# Designing an antibody against an Aliidiomarina N-acetyltransferase

Target, an N-acetyltransferase from Aliidiomarina: MPVHFRSLTCHDIDALIAIENACFVTDHLGRRSFRRLLQSPSAHLVGLQHQKTHALCAYALMLTRRNSAWWRLYSLAVDPKQQGQGLARILLQHCLQQAQKAAAQGMRLEVNVSNHSALALYYSCGFEVVDLLPQYYSDGADGFRMQLSFHP

Starting antibody Fv, numbered sequentially along each chain: VH: QVQLVQSGAEVKKPGASVKVSCKASGYTSTALFISWVRQAPGQGIEWMGWILLQFGITNYAQKVQGRVTMTTDRSTSTAYMDLRSLRSDDTAVYYCARFLGFSSSRSDYPDGEDVWGQGTTVTVSS VL: DVVMTQSPLSLPVTLGQPASISCRSSQSLLAFQGNNRLNWFQQRPGQSPRRLIYKASNQDSGVPDRFSGSGSGTDFTLKISRVEAEDVGFYYCMQHLVMPFTFGGGTKVEIK

Backbone model:
């Protein structure tokens, strides 16, 4: 794999916007939101960077809270031109390792019930559905809450 | 406890359709995944797909994609598997089962619970 | 699809003796943190399958202590420490990491 992990900074905002625009048609994170998140101690932005071209191939955004030992995977996006190479799984596994090293209890996420590829990815990494979230999304779509506990 | 009760045996001709029901009872969770599997005479077990009882969300195995429709009726807590364009090699015992995706902590489901319907024999012959 | 290969296909055993069934997958079944997405099922003659073992090594509720599972990644084993007459039937491993979920071809356990 010709990629490496790195923590993202405000210098990466243009690249983050490019991935958002390539992955989503509407309701994507904007420049102002990314700037705020990159400065927050409660937000962790991790990228996969191509070793030769230095292009940002994928990113993940995780959120933490002082009163919770659970990390929340808020966003996981792979440049469509790089999809089908297992990059989402690689990045997700790295994020889980970061949460584990930080002594988190586990990781949680929400996913649209019709997003079969995301559901399959999260399930294959060890996530399980723990709740149904009726009309969770603004368009009225239902969501699953999934979690992966680091404790048996 | 969760129980799954299936409809009775069916005898069909090639080209017909069959609809097998699976009534769930005794559950209190907001998530109940029902898998459908089949077992041809003297053979192993083949997974056909799953359906989430409460929302009708499905995932089908590629081998039966296009010929299978899985549905639910929330008011009766019943899942259905409709298999169309039957062939003789569809002759099998069809099971509905719950063995997918248990949460260890927060569900009304006990950890490790395994539930199978009694099976529905479908015979496809001319 | 993930291929699940069981051996032996037929296992005649003397009552009270141990039995061992092997299951091999075409790819690792290991999820994050060592959780193998592998189950073992028993199917007695004329009955529905019944789960014995989940996550490769965890004994299901109500399953006799003589049944145990071991292994990780691609190689898994079901052991019956002392075979009883009621243990006659077919045994299947199943992976549920990657859809479509797939079963091994089965092992017929019978008393000599």
């Amino acid at each position: 794999m010709p990629v490496h992990f790195r923590s993202l900074t405000c210098h990466d905002i243009d690249a983050l916007i490019a991935i958002e625009n390539a992955c989503f048609v509407t309701d994507h994170l904007g420049r102002r939101s990314f700037r705020r998140l990159l400065q927050s101690p409660s937000a962790h932005l991790v990228g996969l960077q191509h070793q030769k071209t230095h292009a940002l191939c994928a990113y993940a955004l995780m959120l933490t809270r002082r009163n919770s030992a659970w990390w929340r995977l808020y966003s996981l996006a792979v440049d469509p031109k790089q999809q089908g190479q297992g990059l989402a799984r690689i990045l997700l596994q790295h994020c889980l390792q970061q949460a584990q090293k930080a002594a988190a209890q586990g990781m949680r996420l929400e996913v649209n019930v019709s997003n079969h590829s995301a559901l399959a990815l999260y399930y294959s990494c060890g996530f399980e559905v723990v709740d149904l979230l009726p009309q969770y999304y603004s368009d009225g779509a239902d969501g699953f809450r999934m979690q992966l506990s680091f404790h048996p | 406890q969760v129980q799954l009760v299936q409809s009775g045996a069916e005898v069909k001709k090639p080209g017909a359709s069959v609809k097998v029901s699976c009534k769930a009872s005794g559950y209190t969770s907001t998530a109940l995944f029902i898998s459908w599997v089949r077992q041809a005479p003297g053979q192993g077990i083949e997974w056909m797909g799953w359906i989430l009882l409460q929302f009708g969300i499905t995932n089908y195995a590629q081998k039966v994609q296009g010929r299978v429709t899985m549905t639910t009726d929330r008011s009766t807590s019943t899942a259905y598997m409709d298999l169309r364009s039957l062939r003789s090699d569809d002759t099998a015992v069809y099971y509905c089962a719950r063995f997918l995706g248990f949460s260890s902590s927060r569900s009304d489901y006990p950890d490790g619970e395994d539930v199978w319907g009694q099976g529905t024999t479908v015979t496809v012959s001319s | 699809d993930v291929v699940m290969t069981q051996s032996p296909l037929s296992l005649p055993v003397t009552l009270g003796q141990p039995a061992s069934i092997s299951c091999r997958s075409s790819q690792s079944l290991l999820a994050f943190q060592g959780n193998n997405r592998l189950n073992w099922f028993q199917q007695r003659p004329g009955q529905s399958p019944r789960r014995l073992i989940y996550k490769a090594s965890n004994q299901d509720s109500g399953v006799p202590d003589r049944f145990s599972g071991s292994g990780s990644g691609t190689d898994f084993t079901l052991k019956i420490s002392r075979v009883e007459a009621e243990d006659v039937g077919f045994y299947y491993c199943m992976q549920h990491l990657v859809m479509p979920f797939t079963f091994g071809g089965g092992t017929k356990v019978e008393i000599k």

All structures here are predictions, and effects on binding are computed from them rather than measured.

## Variant 1

Problem: What happens when heavy S103V + light N35I + light L97K are made together?

Solution: Predicted binding is greatly reduced. In the parent, heavy Ser103 grazes target Glu128, Val129 and Val130, light Asn35 has no steady partner, and light Leu97 rests against target Ser124. The variant has no reliable docked structure, and the three replacements cannot be separated here. The starting design remains the parent.

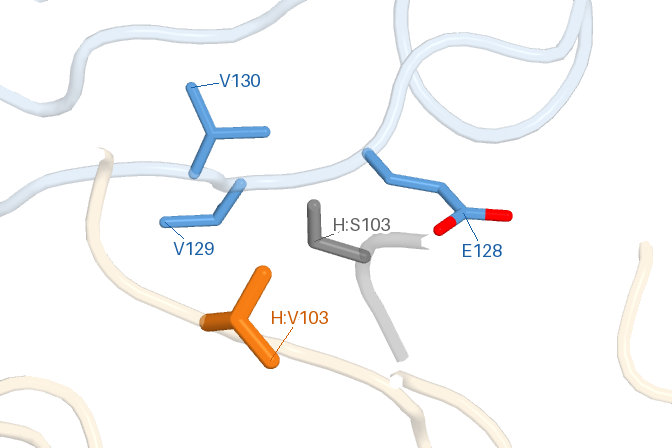
Heavy S103V on the parent's pose near target Glu128, Val129 and Val130, with the old side chain gray, the new one orange and target residues blue. Dashes in these pictures mark polar contacts in a single prediction; the text follows the consensus of the predictions, so the two can differ.

## Variant 2

Problem: Heavy D111T removes a negative charge from CDR-H3. How does it fare?

Solution: It is predicted to be very harmful and is dropped. Asp111 has no lasting contact with the target, yet with threonine the antibody finds no dependable pose. The contacts do not explain this; the aspartate may support the loop's shape.

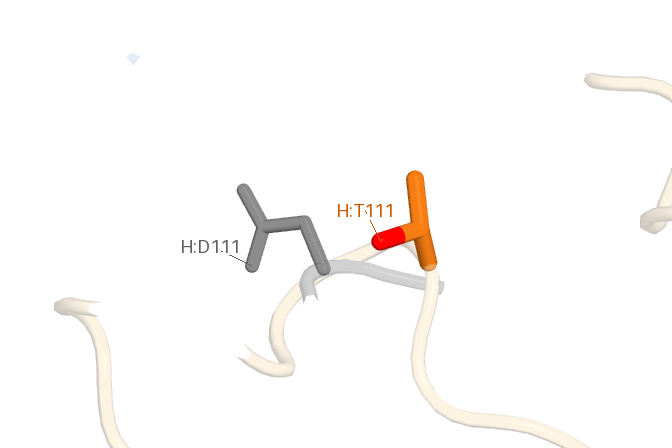
Heavy D111T, with no target residue close enough to draw.

## Variant 3

Problem: What does heavy T30I, in CDR-H1, do?

Solution: Computed binding goes down sharply, so threonine stays. Thr30 only brushes target Leu132. Isoleucine might seem a natural partner for leucine, but the variant gives no credible complex. The added bulk or the lost hydroxyl may disturb the loop.

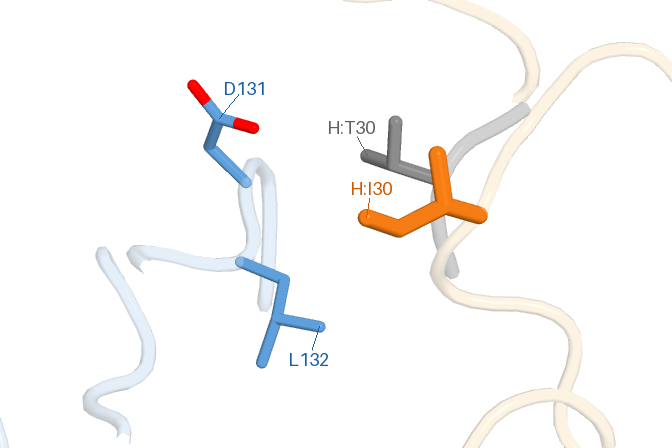
Heavy T30I beside target Asp131 and Leu132.

## Variant 4

Problem: How does light L97K, in CDR-L3, behave alone?

Solution: It brings a large predicted loss and is discarded. Leu97 lies against target Ser124, and with lysine the docking becomes uncertain. A long, charged side chain may be a poor fit against this helix. This replacement alone could account for the result of variant 1.

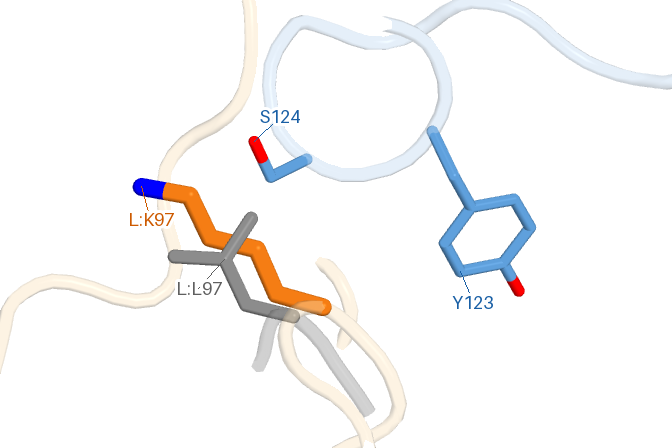
Light L97K beside target Tyr123 and Ser124.

## Variant 5

Problem: What follows from heavy L100V + light H96Q + light L97D?

Solution: The set is predicted to be severely damaging, and the parent stands. Heavy Leu100 packs against target Tyr123, light His96 hydrogen-bonds to it through both backbone and side chain, and light Leu97 meets target Ser124. No trustworthy pose survives. All three replacements alter one small patch, so none can be singled out.

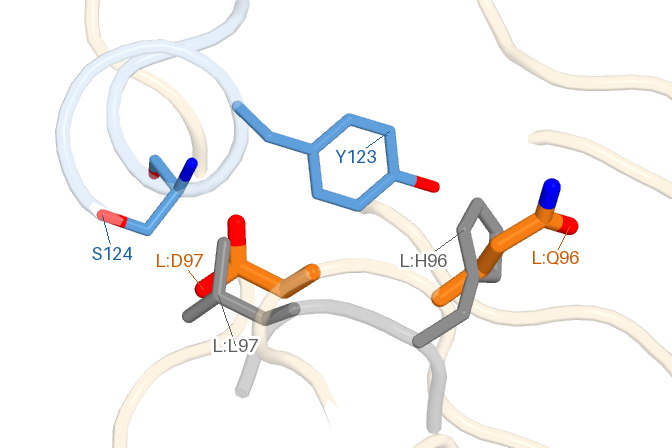
Light H96Q + L97D on the parent's pose, near target Tyr123 and Ser124.

## Variant 6

Problem: Heavy F33L trades a CDR-H1 ring for a smaller aliphatic group. What is the effect?

Solution: Predicted binding is much reduced, and phenylalanine is retained. Phe33 packs against target Phe144, while the leucine variant has no well-defined placement. Leucine is also hydrophobic, but probably cannot reproduce the fit of ring against ring.

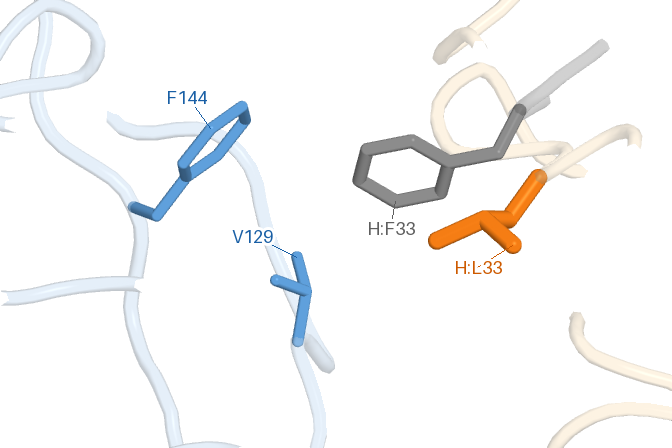
Heavy F33L near target Val129 and Phe144.

## Variant 7

Problem: What about a larger ring at that position, heavy F33W?

Solution: This is a large predicted loss too, leaving the parent in place. Tryptophan is aromatic, but no convincing complex forms to replace the contact with target Phe144. Together with variant 6, this suggests that the site needs phenylalanine's particular size and shape.

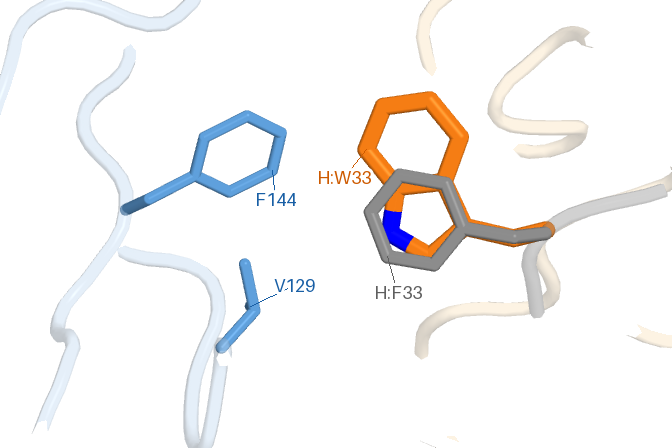
Heavy F33W on the parent's pose, near target Val129 and Phe144.

## Variant 8

Problem: How do heavy L52Y + light L97F + light F101Y fare together?

Solution: Computed binding goes far down, and none is kept. In the parent, these positions meet target Phe144, Ser124 and Tyr123, respectively. The variant cannot be placed reliably. Two new rings and a hydroxyl added to an existing ring may crowd the interface, though the individual effects are unknown.

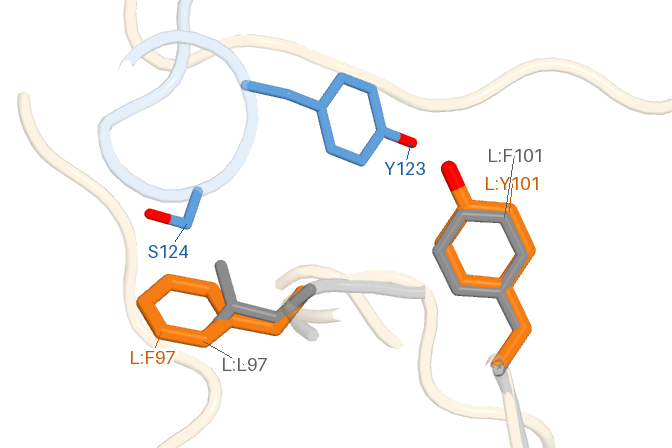
Light L97F + F101Y on the parent's pose, near target Tyr123 and Ser124.

## Variant 9

Problem: What results from heavy S105D + heavy R106G in CDR-H3 + light Q33N in CDR-L1?

Solution: Predicted binding is improved, and this variant becomes the parent. Heavy positions 105 and 106 previously had no steady contacts. Now Asp105 grazes target Gln147 and Ser149, and Gly106 grazes Glu128, Val130 and Gln147. Light residue 33 shifts its faint contacts from target Gln100 and Phe150 to Leu148, Ser149 and Pro152. Heavy Ile57 also picks up target Phe144 as heavy Phe33 loses it. Removing the bulky arginine may let CDR-H3 approach more closely, but no single replacement can take the credit.

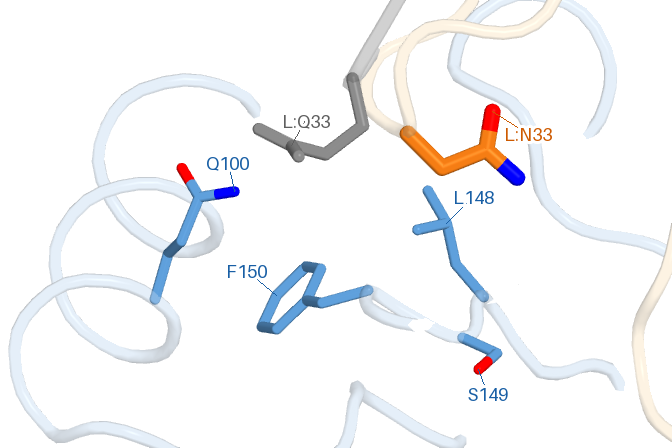
Light Q33N near target Gln100, Leu148, Ser149 and Phe150.

## Variant 10

Problem: Light H96S puts a small polar residue in CDR-L3. What happens?

Solution: It is predicted to be strongly harmful, so histidine stays. His96 hydrogen-bonds to target Tyr123 through backbone and side chain, and the serine variant docks without certainty. Serine is probably too short to stand in for the imidazole ring.

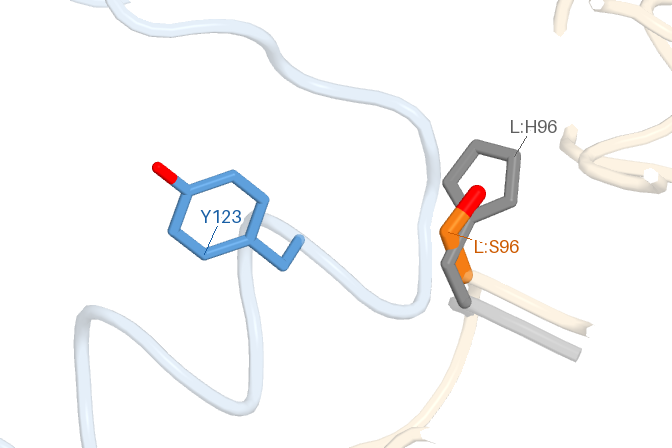
Light H96S beside target Tyr123.

## Variant 11

Problem: What does trimming one carbon from CDR-H2 with heavy I57V do?

Solution: It gives a predicted gain and is carried forward. Ile57 touches target Val113 and Phe144, whereas valine keeps only Val113. In exchange, heavy Phe33 regains target Phe144, and heavy Ala31 and Gln54 settle against target Leu132. The smaller side chain seems to leave its neighbors room to fit this hydrophobic surface.

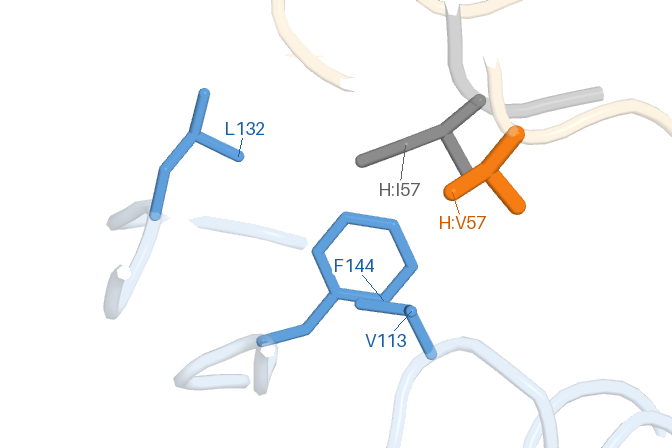
Heavy I57V near target Val113, Leu132 and Phe144.

## Variant 12

Problem: What is the outcome of heavy F102L + light A31G + light F32Y?

Solution: Predicted binding is drastically reduced, and the parent is kept. Heavy Phe102 lies along target Val129, Val130 and Asp131, while light Ala31 skims target Cys125 and Gly126. Light Phe32 nestles among target Leu96, Gln97, Gln100, Leu148 and Phe150, and its backbone hydrogen-bonds to that of Cys125. The variant has no dependable pose. An extra hydroxyl may not fit that pocket, but the lost heavy-chain ring or a more flexible CDR-L1 could equally be responsible.

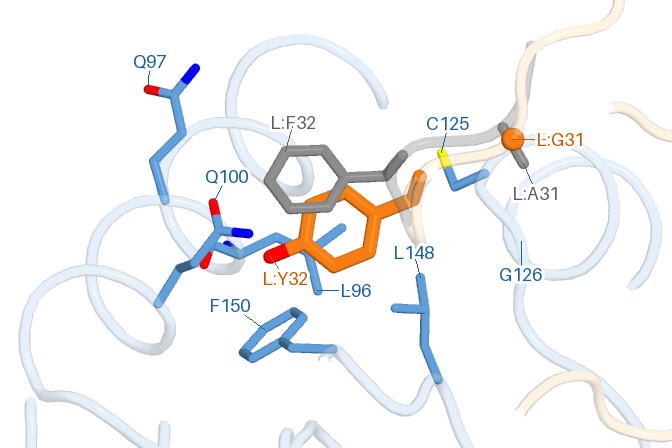
Light A31G + F32Y on the parent's pose, with target Leu96, Gln97, Gln100, Cys125, Gly126, Leu148 and Phe150.

## Variant 13

Problem: How does light A31V, in CDR-L1, compare with the parent?

Solution: It is predicted to be advantageous and gives the new parent. Where alanine only skims target Cys125 and Gly126, valine packs against them. Nearby, light Asn33 gains a hydrogen bond to the backbone of target Ser149 and a contact with Phe150. The branched side chain likely fills a small gap and steadies the loop.

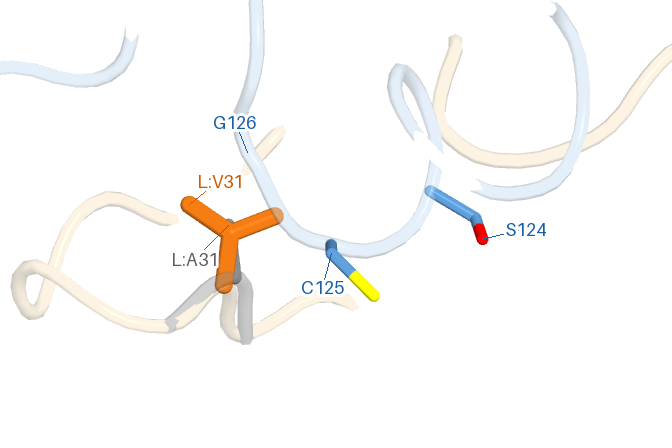
Light A31V near target Ser124, Cys125 and Gly126.

## Variant 14

Problem: Heavy L52K introduces a positive charge into CDR-H2. What follows?

Solution: Computed binding goes down steeply, and leucine is retained. Leu52 contacts target Leu132 and Phe144, but lysine keeps only Phe144. Heavy Phe33, Gln54 and Phe55 also lose target Phe144, Leu132 and Val113, respectively. A charged group amid these nonpolar residues probably unsettles the whole cluster.

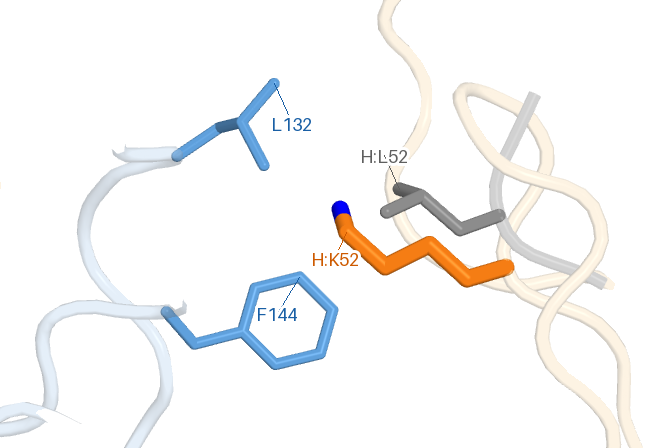
Heavy L52K beside target Leu132 and Phe144.

## Variant 15

Problem: What does heavy D108T, in CDR-H3, do?

Solution: Predicted binding is essentially unchanged, so the parent stays. Neither aspartate nor threonine holds a steady contact with the target, although heavy Phe102 gains one with target Leu132. Unlike heavy Asp111, this aspartate appears dispensable.

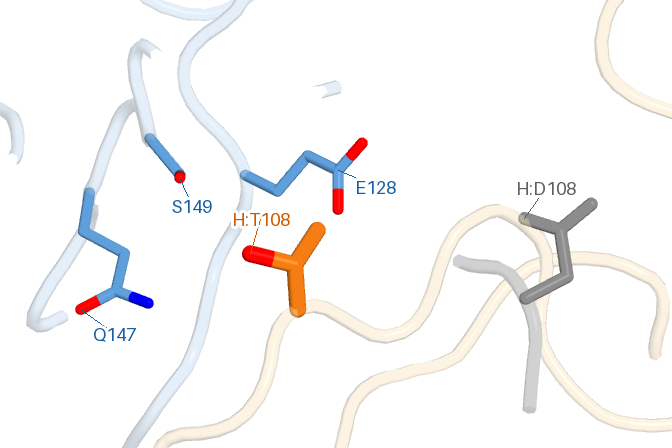
Heavy D108T, with the parent laid onto the variant's pose, near target Glu128, Gln147 and Ser149.

## Variant 16

Problem: How does light N35I, in CDR-L1, fare on its own?

Solution: It is predicted to be harmless but no real advance, and is not adopted. Isoleucine packs against target Pro152, which asparagine only brushes, and heavy Phe102 gains target Leu132. However, light Asn33 loses target Phe150, so the changes may cancel.

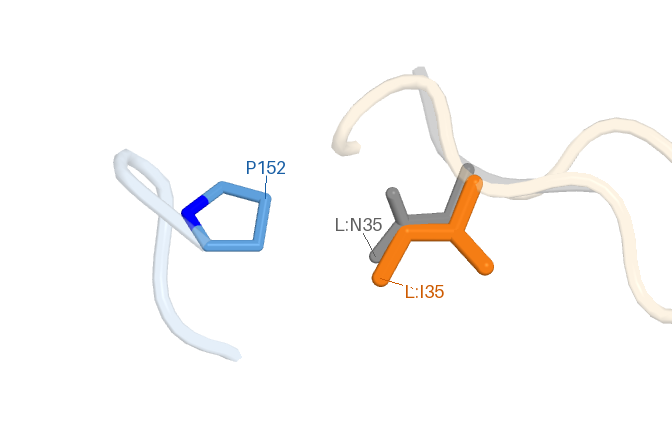
Light N35I beside target Pro152.

## What the target wants

The best design is variant 13, carrying heavy I57V + S105D + R106G and light A31V + Q33N. Its predicted binding is far better than that of the starting design, and its modelled interface is confident.

Final sequence: VH: QVQLVQSGAEVKKPGASVKVSCKASGYTSTALFISWVRQAPGQGIEWMGWILLQFGVTNYAQKVQGRVTMTTDRSTSTAYMDLRSLRSDDTAVYYCARFLGFSSDGSDYPDGEDVWGQGTTVTVSS VL: DVVMTQSPLSLPVTLGQPASISCRSSQSLLVFNGNNRLNWFQQRPGQSPRRLIYKASNQDSGVPDRFSGSGSGTDFTLKISRVEAEDVGFYYCMQHLVMPFTFGGGTKVEIK

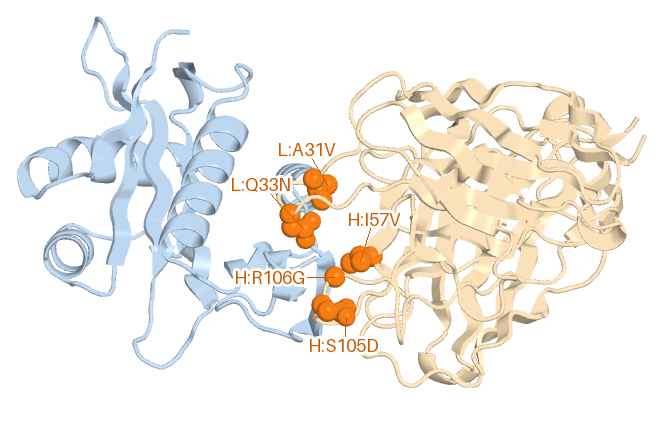
The final complex, with the target pale blue, the antibody pale orange and side chains that differ from the start as orange spheres.

On the heavy chain, the predictions favor a snug, largely nonpolar cover for target Val113, Leu132 and Phe144. That means phenylalanine at 33, leucine at 52 and the compact valine at 57, supported by Ala31, Gln54 and Phe55.

On the light chain, they favor Val31 against target Cys125 and Gly126, Phe32 in the pocket between the target's helix and Leu148 and Phe150, and Asn33 bonding to the target's Ser149 backbone. Target Tyr123 is held by hydrogen bonds from light His96 and Arg37 and by the ring of light Phe101. Light Arg37 also bonds to the backbone of target Gly126 and Phe127, while light Leu97 covers target Ser124.

The predictions argue against lysine at heavy 52 or light 97, a smaller or larger side chain at heavy 33, and serine at light 96. Heavy Thr30 and Asp111 are best left alone despite little or no target contact, whereas heavy 108 and light 35 appear to allow some change.